# A minibinder against a Halomonas Sel1 repeat protein

How can a small helical protein grip a surface that is mostly greasy, with few polar groups to fix its position? That is the problem posed by this site on a Sel1 repeat family protein from Halomonas. Structures and effects on binding are all computed here, and none is measured.

Target: MAKTNLLAPTLLFLLLWSINSWALPADIQAAKDEGMRLWGISEWIEMQTYLEQSAAAGDVESMYYLGEATRLLSRGLTTEAMDWYLKAAEQGDPYAMLRLFQGGAVSGH

Starting binder: SDSKQAFINVIKLAIDLGGVEAVNLMMEILHAKIPKTPENREDLKKMEEIAKELKKEHKAREAKKEKKQ

Predicted structure:
């Protein structure tokens, strides 16, 4: 294997995870906190407008929970929910990766 | 089957971005974070099998490139 090339992409992958998961601006963090509060009381429609802000800022956990809200509102796995899980999984979110695997089984109609 | 294609595409993207080592890290995180219910254990096993096959295919493609030079 080409060792030098493997280290550079791996370090970039890890750096993107570290930056995205920690460095939310205060107003975006407040939006995420409200979205997660609404998730806790099953207000899935309202939580989306809040978590869309933090997901747009790169927050991977918000992308996962937008997939969950969309799936629950639709009472099933839709292309919209799968799109959110894909965005989160591409950033390494393990719960989204599980949903992609499980959702593929459901998408077979 | 087509039911696993979205997961397969994510593993292929990880290989493109960080090679076999990125996939190894992703699978390590999956095993560390996903609760080990019986259903999840079975799904994790299938996901690991898919990841192993995609890593094997990637290594085979890289070996062919080295021979052609």
């Amino acid at each position: 294997m080409a060792k030098t090339n493997l280290l550079a992409p791996t370090l970039l992958f890890l750096l993107l995870w570290s930056i995205n998961s920690w460095a939310l601006p205060a107003d975006i963090q407040a939006a995420k906190d409200e979205g997660m509060r609404l998730w806790g009381i099953s207000e899935w429609i309202e939580m989306q407008t809040y978590l869309e802000q933090s997901a747009a800022a790169g927050d991977v956990e918000s992308m996962y929970y937008l997939g969950e809200a969309t799936r629950l509102l639709s009472r099933g796995l839709t292309t919209e929910a799968m799109d959110w899980y894909l965005k989160a999984a591409e950033q390494g979110d393990p719960y989204a990766m599980l949903r992609l695997f499980q959702g593929g089984a459901v998408s077979g109609h | 089957s087509d039911s696993k294609q979205a997961f397969i595409n994510v593993i292929k993207l990880a290989i493109d971005l960080g090679g076999v080592e990125a996939v190894n890290l992703m699978m390590e995180i999956l095993h560390a974070k996903i609760p080990k219910t019986p259903e999840n254990r079975e799904d994790l096993k299938k996901m690991e099998e898919i990841a192993k096959e995609l890593k094997k295919e990637h290594k085979a493609r890289e070996a062919k490139k080295e021979k052609k030079q």

Each round changes the running best, initially this starting binder, and is compared with it. Changed residues always belong to the binder.

## Around the target's F101 and P94

Round 1. What follows from D2→V, in a loop with no steady target contact, and D43→N, where the helix 3 aspartate lies against target F101 and hydrogen-bonds to Q102?

Result: The variant ranks lower and has no reliable pose. A neutral amide may be a poorer partner for Q102, though either change could be responsible.

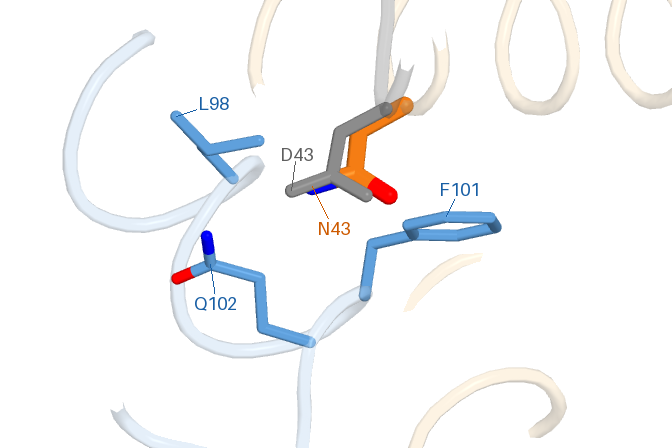
D43→N beside target L98, F101 and Q102, with the old side chain gray, the new one orange and target residues blue. Each close-up shows one of several predicted models, with close polar atoms joined by dashes; the text follows the consensus of the predictions, so the two can differ.

Round 2. In helix 2, I29 rests on target W17 and P94, while E39 in helix 3 grazes Q102. How do I29→V and E39→P fare?

Result: The pair is predicted to be very damaging, and the placement becomes uncertain. Valine has less reach, and proline may disturb helix 3.

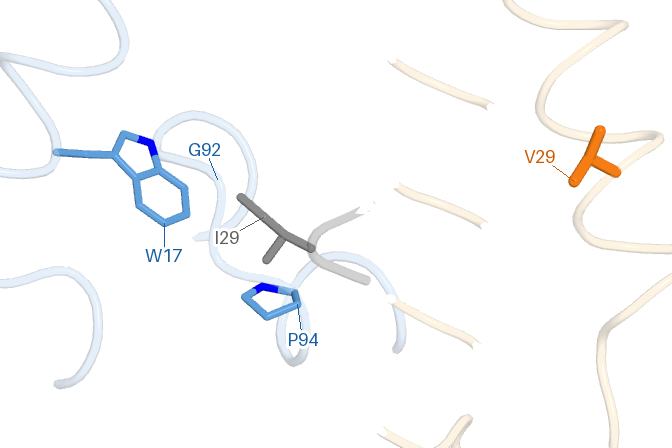
I29→V, overlaid on the earlier pose, near target W17, G92 and P94.

Round 3. What about K4→R and M47→K? K4 in helix 1 leans on target F101, and M47 in helix 3 nestles against M97, L98 and F101.

Result: Much weaker binding is predicted, with no dependable pose. K4→R keeps its charge, so the likelier cause is the new lysine among oily side chains.

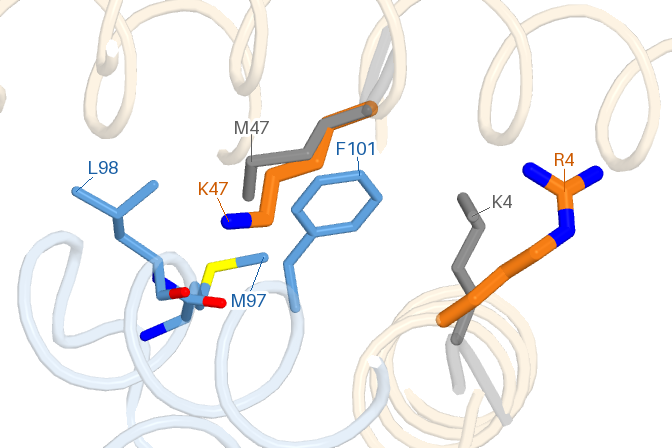
M47→K and K4→R, overlaid on the earlier pose, with target M97, L98 and F101.

## Along helix 1

Round 4. S3 makes backbone hydrogen bonds with target G104 and A105, and F7 covers M97 and F101. What do S3→R and F7→W do?

Result: This design ranks far lower, and its contacts cannot be trusted. Both replacements are bigger and may crowd a close fit.

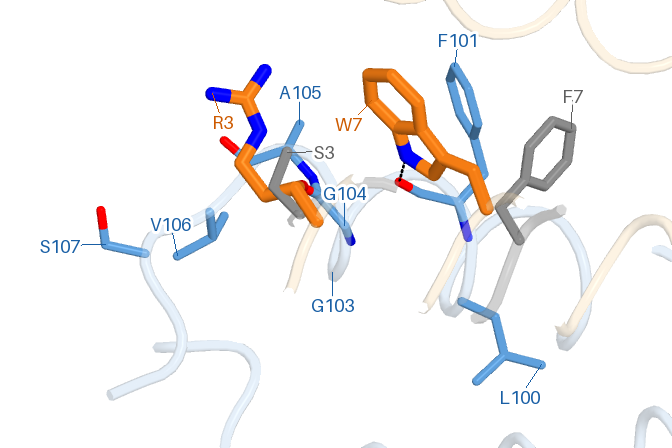
S3→R and F7→W beside target L100, F101 and G103 through S107.

Round 5. L17 and the loop residue G18 only brush target P9. What comes of L17→V with G18→N?

Result: The changes are predicted to be tolerated, leaving the rank about level. V17 has no steady contact, N18 meets target L12, and binder K33 settles against target Y95. This edge seems to contribute little, and neither change is kept.

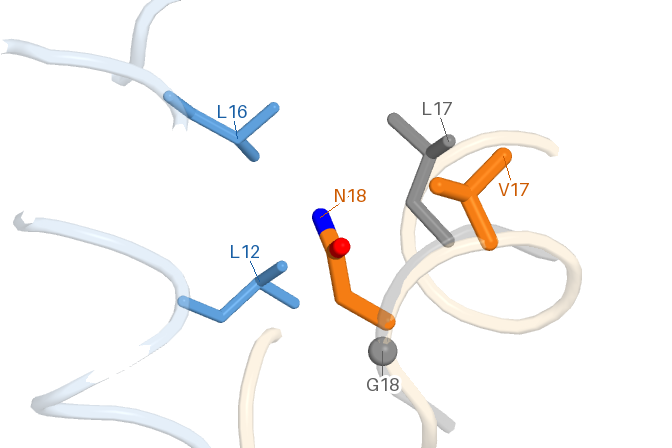
G18→N and L17→V near target L12 and L16, with the old binder overlaid on the new pose.

Round 6. What happens with A6→F, where alanine touches target L100, and G19→V, in a loop with no lasting target contact?

Result: A much weaker binder is expected, without a clear pose. The ring may be too large beside L100, or the loop may need glycine's flexibility.

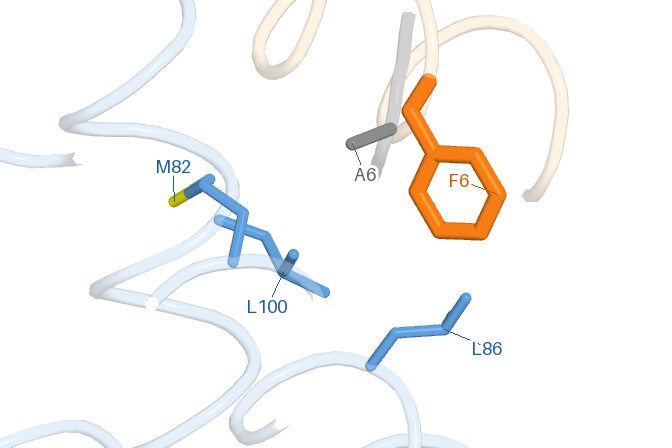
A6→F near target M82, L86 and L100.

Round 7. How does the binder take D2→Y, at the loop position lacking steady contact, with F7→N, replacing the ring on target M97 and F101?

Result: It ranks lower, and no convincing complex emerges. Small, polar asparagine probably covers those hydrophobic residues poorly.

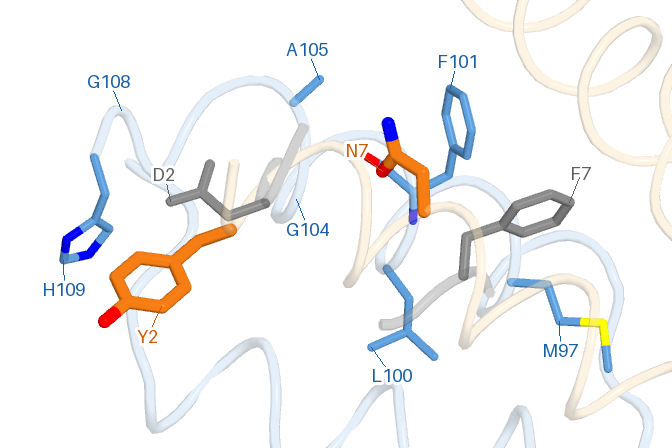
F7→N and D2→Y with target M97, L100, F101 and nearby residues.

## Across the target's P94 to F101 stretch and its margins

Round 8. L17 skims target P9, whereas M47 fits against M97, L98 and F101. What is the effect of L17→I and M47→F?

Result: The variant is predicted to bind far more weakly, its pose unresolved. Since position 17 accepts valine, suspicion falls on the rigid ring replacing flexible methionine.

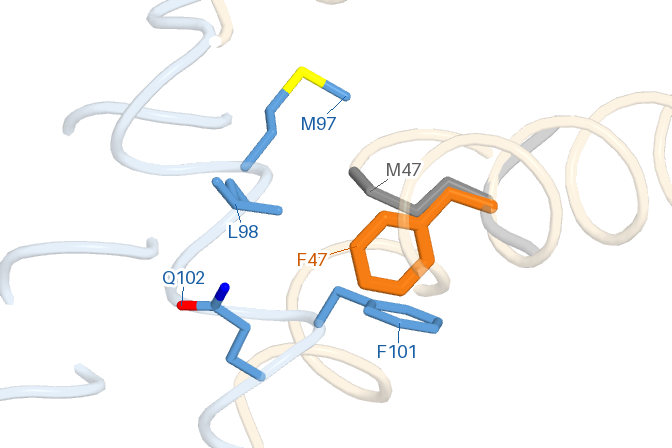
M47→F, overlaid on the earlier pose, with target M97, L98, F101 and Q102.

Round 9. What about A6→V, against target L100, together with I29→M, against W17 and P94?

Result: The rank is essentially unchanged. V6 still meets L100, but M29 only grazes G92 and P94. Binder S3 gains a hydrogen bond to the target's L100 backbone and K33 packs against Y95, while binder L25 leaves target F13. Gains and losses may cancel, and the starting design remains the running best.

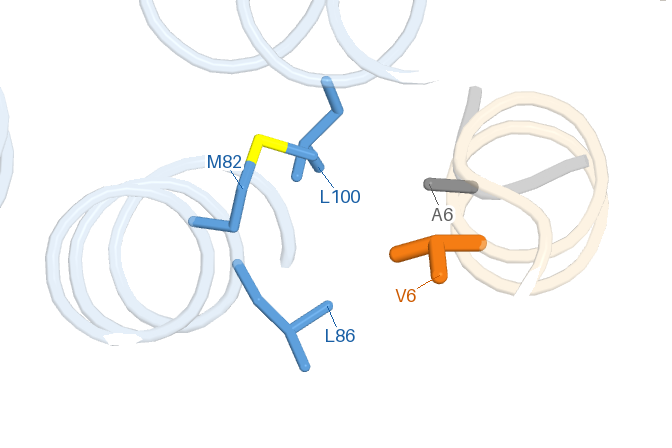
A6→V near target M82, L86 and L100.

Round 10. In helix 1, S3 bonds through its backbone to target G104 and A105, and I11 lightly touches M97. How do S3→M and I11→H perform?

Result: Weaker binding is predicted, with an uncertain placement. Methionine, like arginine earlier, may be too long at position 3, although the polar histidine could also matter.

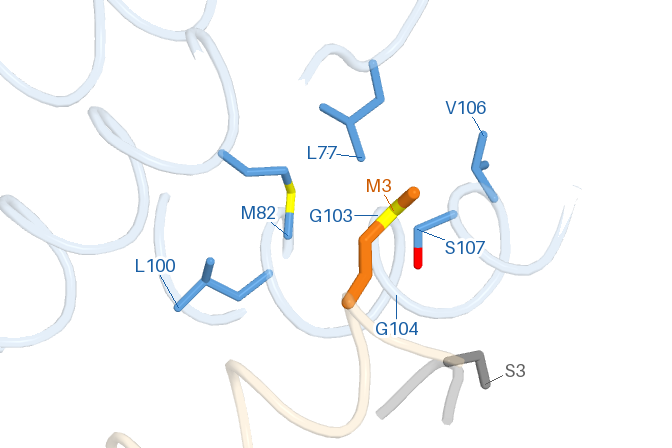
S3→M, overlaid on the earlier pose, near target M82, L100, G103 and G104.

Round 11. L30 in helix 2 sits on target P94 and M97, and I50 in helix 3 on F101. What follows from L30→Y and I50→V?

Result: They are predicted to be damaging, leaving no trustworthy pose. Tyrosine may overfill leucine's space, while valine may fall short of F101.

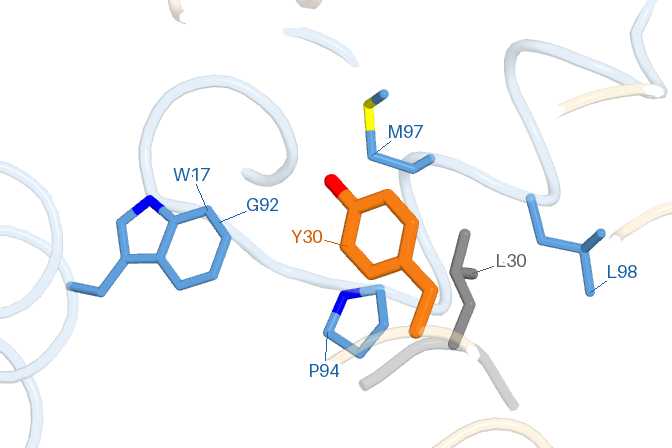
L30→Y among target W17, G92, P94, M97 and L98.

Round 12. F7 and M47 both contact target M97 and F101, and M47 also reaches L98. What do F7→I and M47→R do?

Result: The design ranks far lower and lacks a settled pose. Losing the flat ring while bringing in a charge plausibly spoils this shared hydrophobic patch.

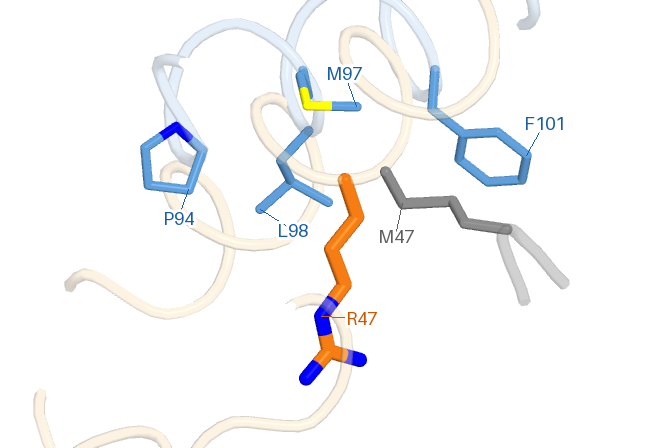
M47→R, overlaid on the earlier pose, with target P94, M97, L98 and F101.

Round 13. What if L30→Y, at the contact with target P94 and M97, comes with E21→K, where helix 2 brushes target L6?

Result: A far weaker binder is expected, again with no reliable pose. Two losses with Y30 suggest a poor fit, though the charge reversal may add to this one.

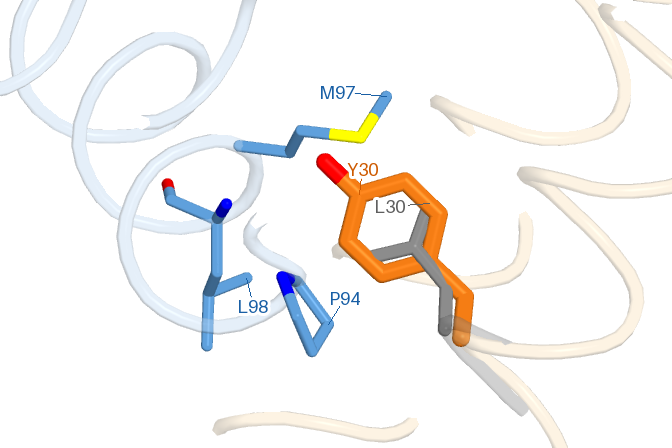
L30→Y, overlaid on the earlier pose, beside target P94, M97 and L98.

Round 14. The loop residue I34 lies against target P94, Y95 and L98, and N40 in helix 3 just reaches L98 and Q102. How do I34→L and N40→G fare?

Result: Together they are predicted to be highly damaging, and the pose is doubtful. Leucine branches differently and may fit less well, while glycine could loosen the helix.

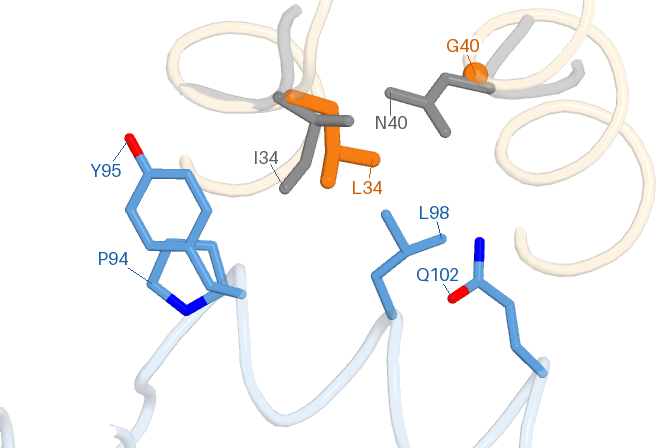
I34→L and N40→G, overlaid on the earlier pose, with target P94, Y95, L98 and Q102.

Round 15. A14 in helix 1 has no steady target contact, and K46 in helix 3 rests on target F101. What comes of A14→F and K46→E?

Result: The variant is predicted to bind far more tightly and becomes the running best. F14 packs against target E90, and E46 still contacts F101. Binder V10 gains target M97 and K33 gains Y95, while binder A6, L25 and L30 lose L100, F13 and M97, respectively. The ring may fill empty space, but the charge reversal could also contribute.

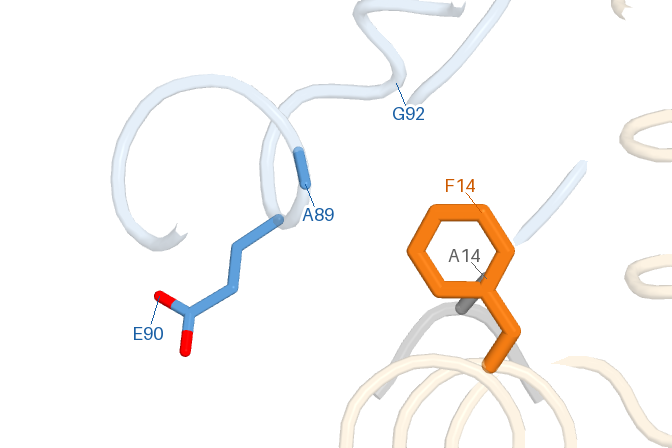
A14→F beside target A89, E90 and G92.

Round 16. With F14 and E46 in place, what about M26→Q, where helix 2 touches target M97, and K59→E, at a helix 3 position with no steady contact?

Result: The pair is predicted to be advantageous and is kept. Q26 retains M97, packs against G92 and hydrogen-bonds to the G92 backbone. Binder L30 regains target M97 as V10 loses it, and E59 stays out of steady contact. The new hydrogen bond is a plausible cause, though a charge effect from E59 is not excluded.

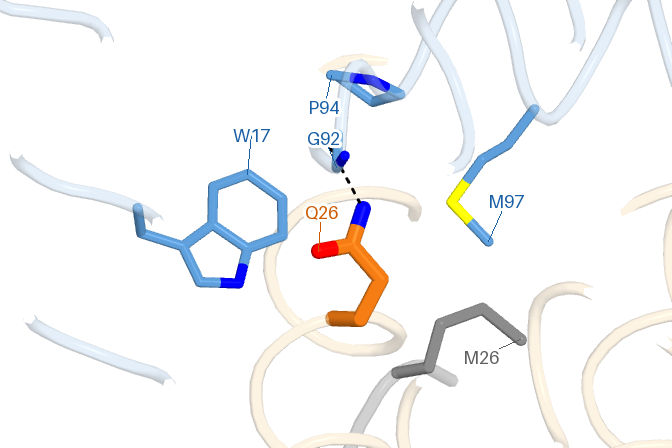
M26→Q with target W17, G92, P94 and M97.

## The whole interface

The best design overall carries A14→F, K46→E, M26→Q and K59→E. It ranks far higher than the start, with a confidently predicted interface.

Final binder: SDSKQAFINVIKLFIDLGGVEAVNLQMEILHAKIPKTPENREDLKEMEEIAKELKKEHEAREAKKEKKQ

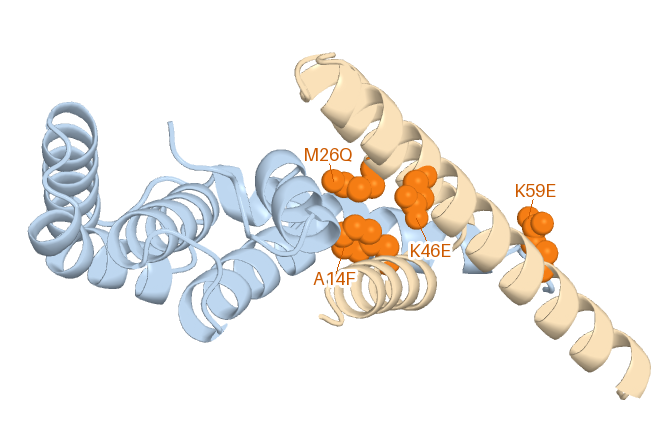
The final complex, with the target pale blue, the binder pale orange and side chains that differ from the start as orange spheres.

What does this target want? Because the changes come in pairs, individual preferences are inferences. The predictions favor closely fitted hydrophobic side chains over target P94, Y95, M97, L98 and F101, supplied by the binder's F7, L30, I34 and M47. They also favor an aromatic ring at binder position 14, which in the final model reaches target W17, E90 and M97.

The favored polar contacts are binder Q26 to the target's G92 backbone and binder D43 to target Q102. A small serine suits binder position 3, and glutamate accompanies the gains at 46 and 59. Positions 6, 17, 18 and 29 allow some variation.

The predictions argue against charge or a rigid ring at 47, replacing F7, tyrosine at 30, bulk at 3 or 6, and proline or glycine early in helix 3.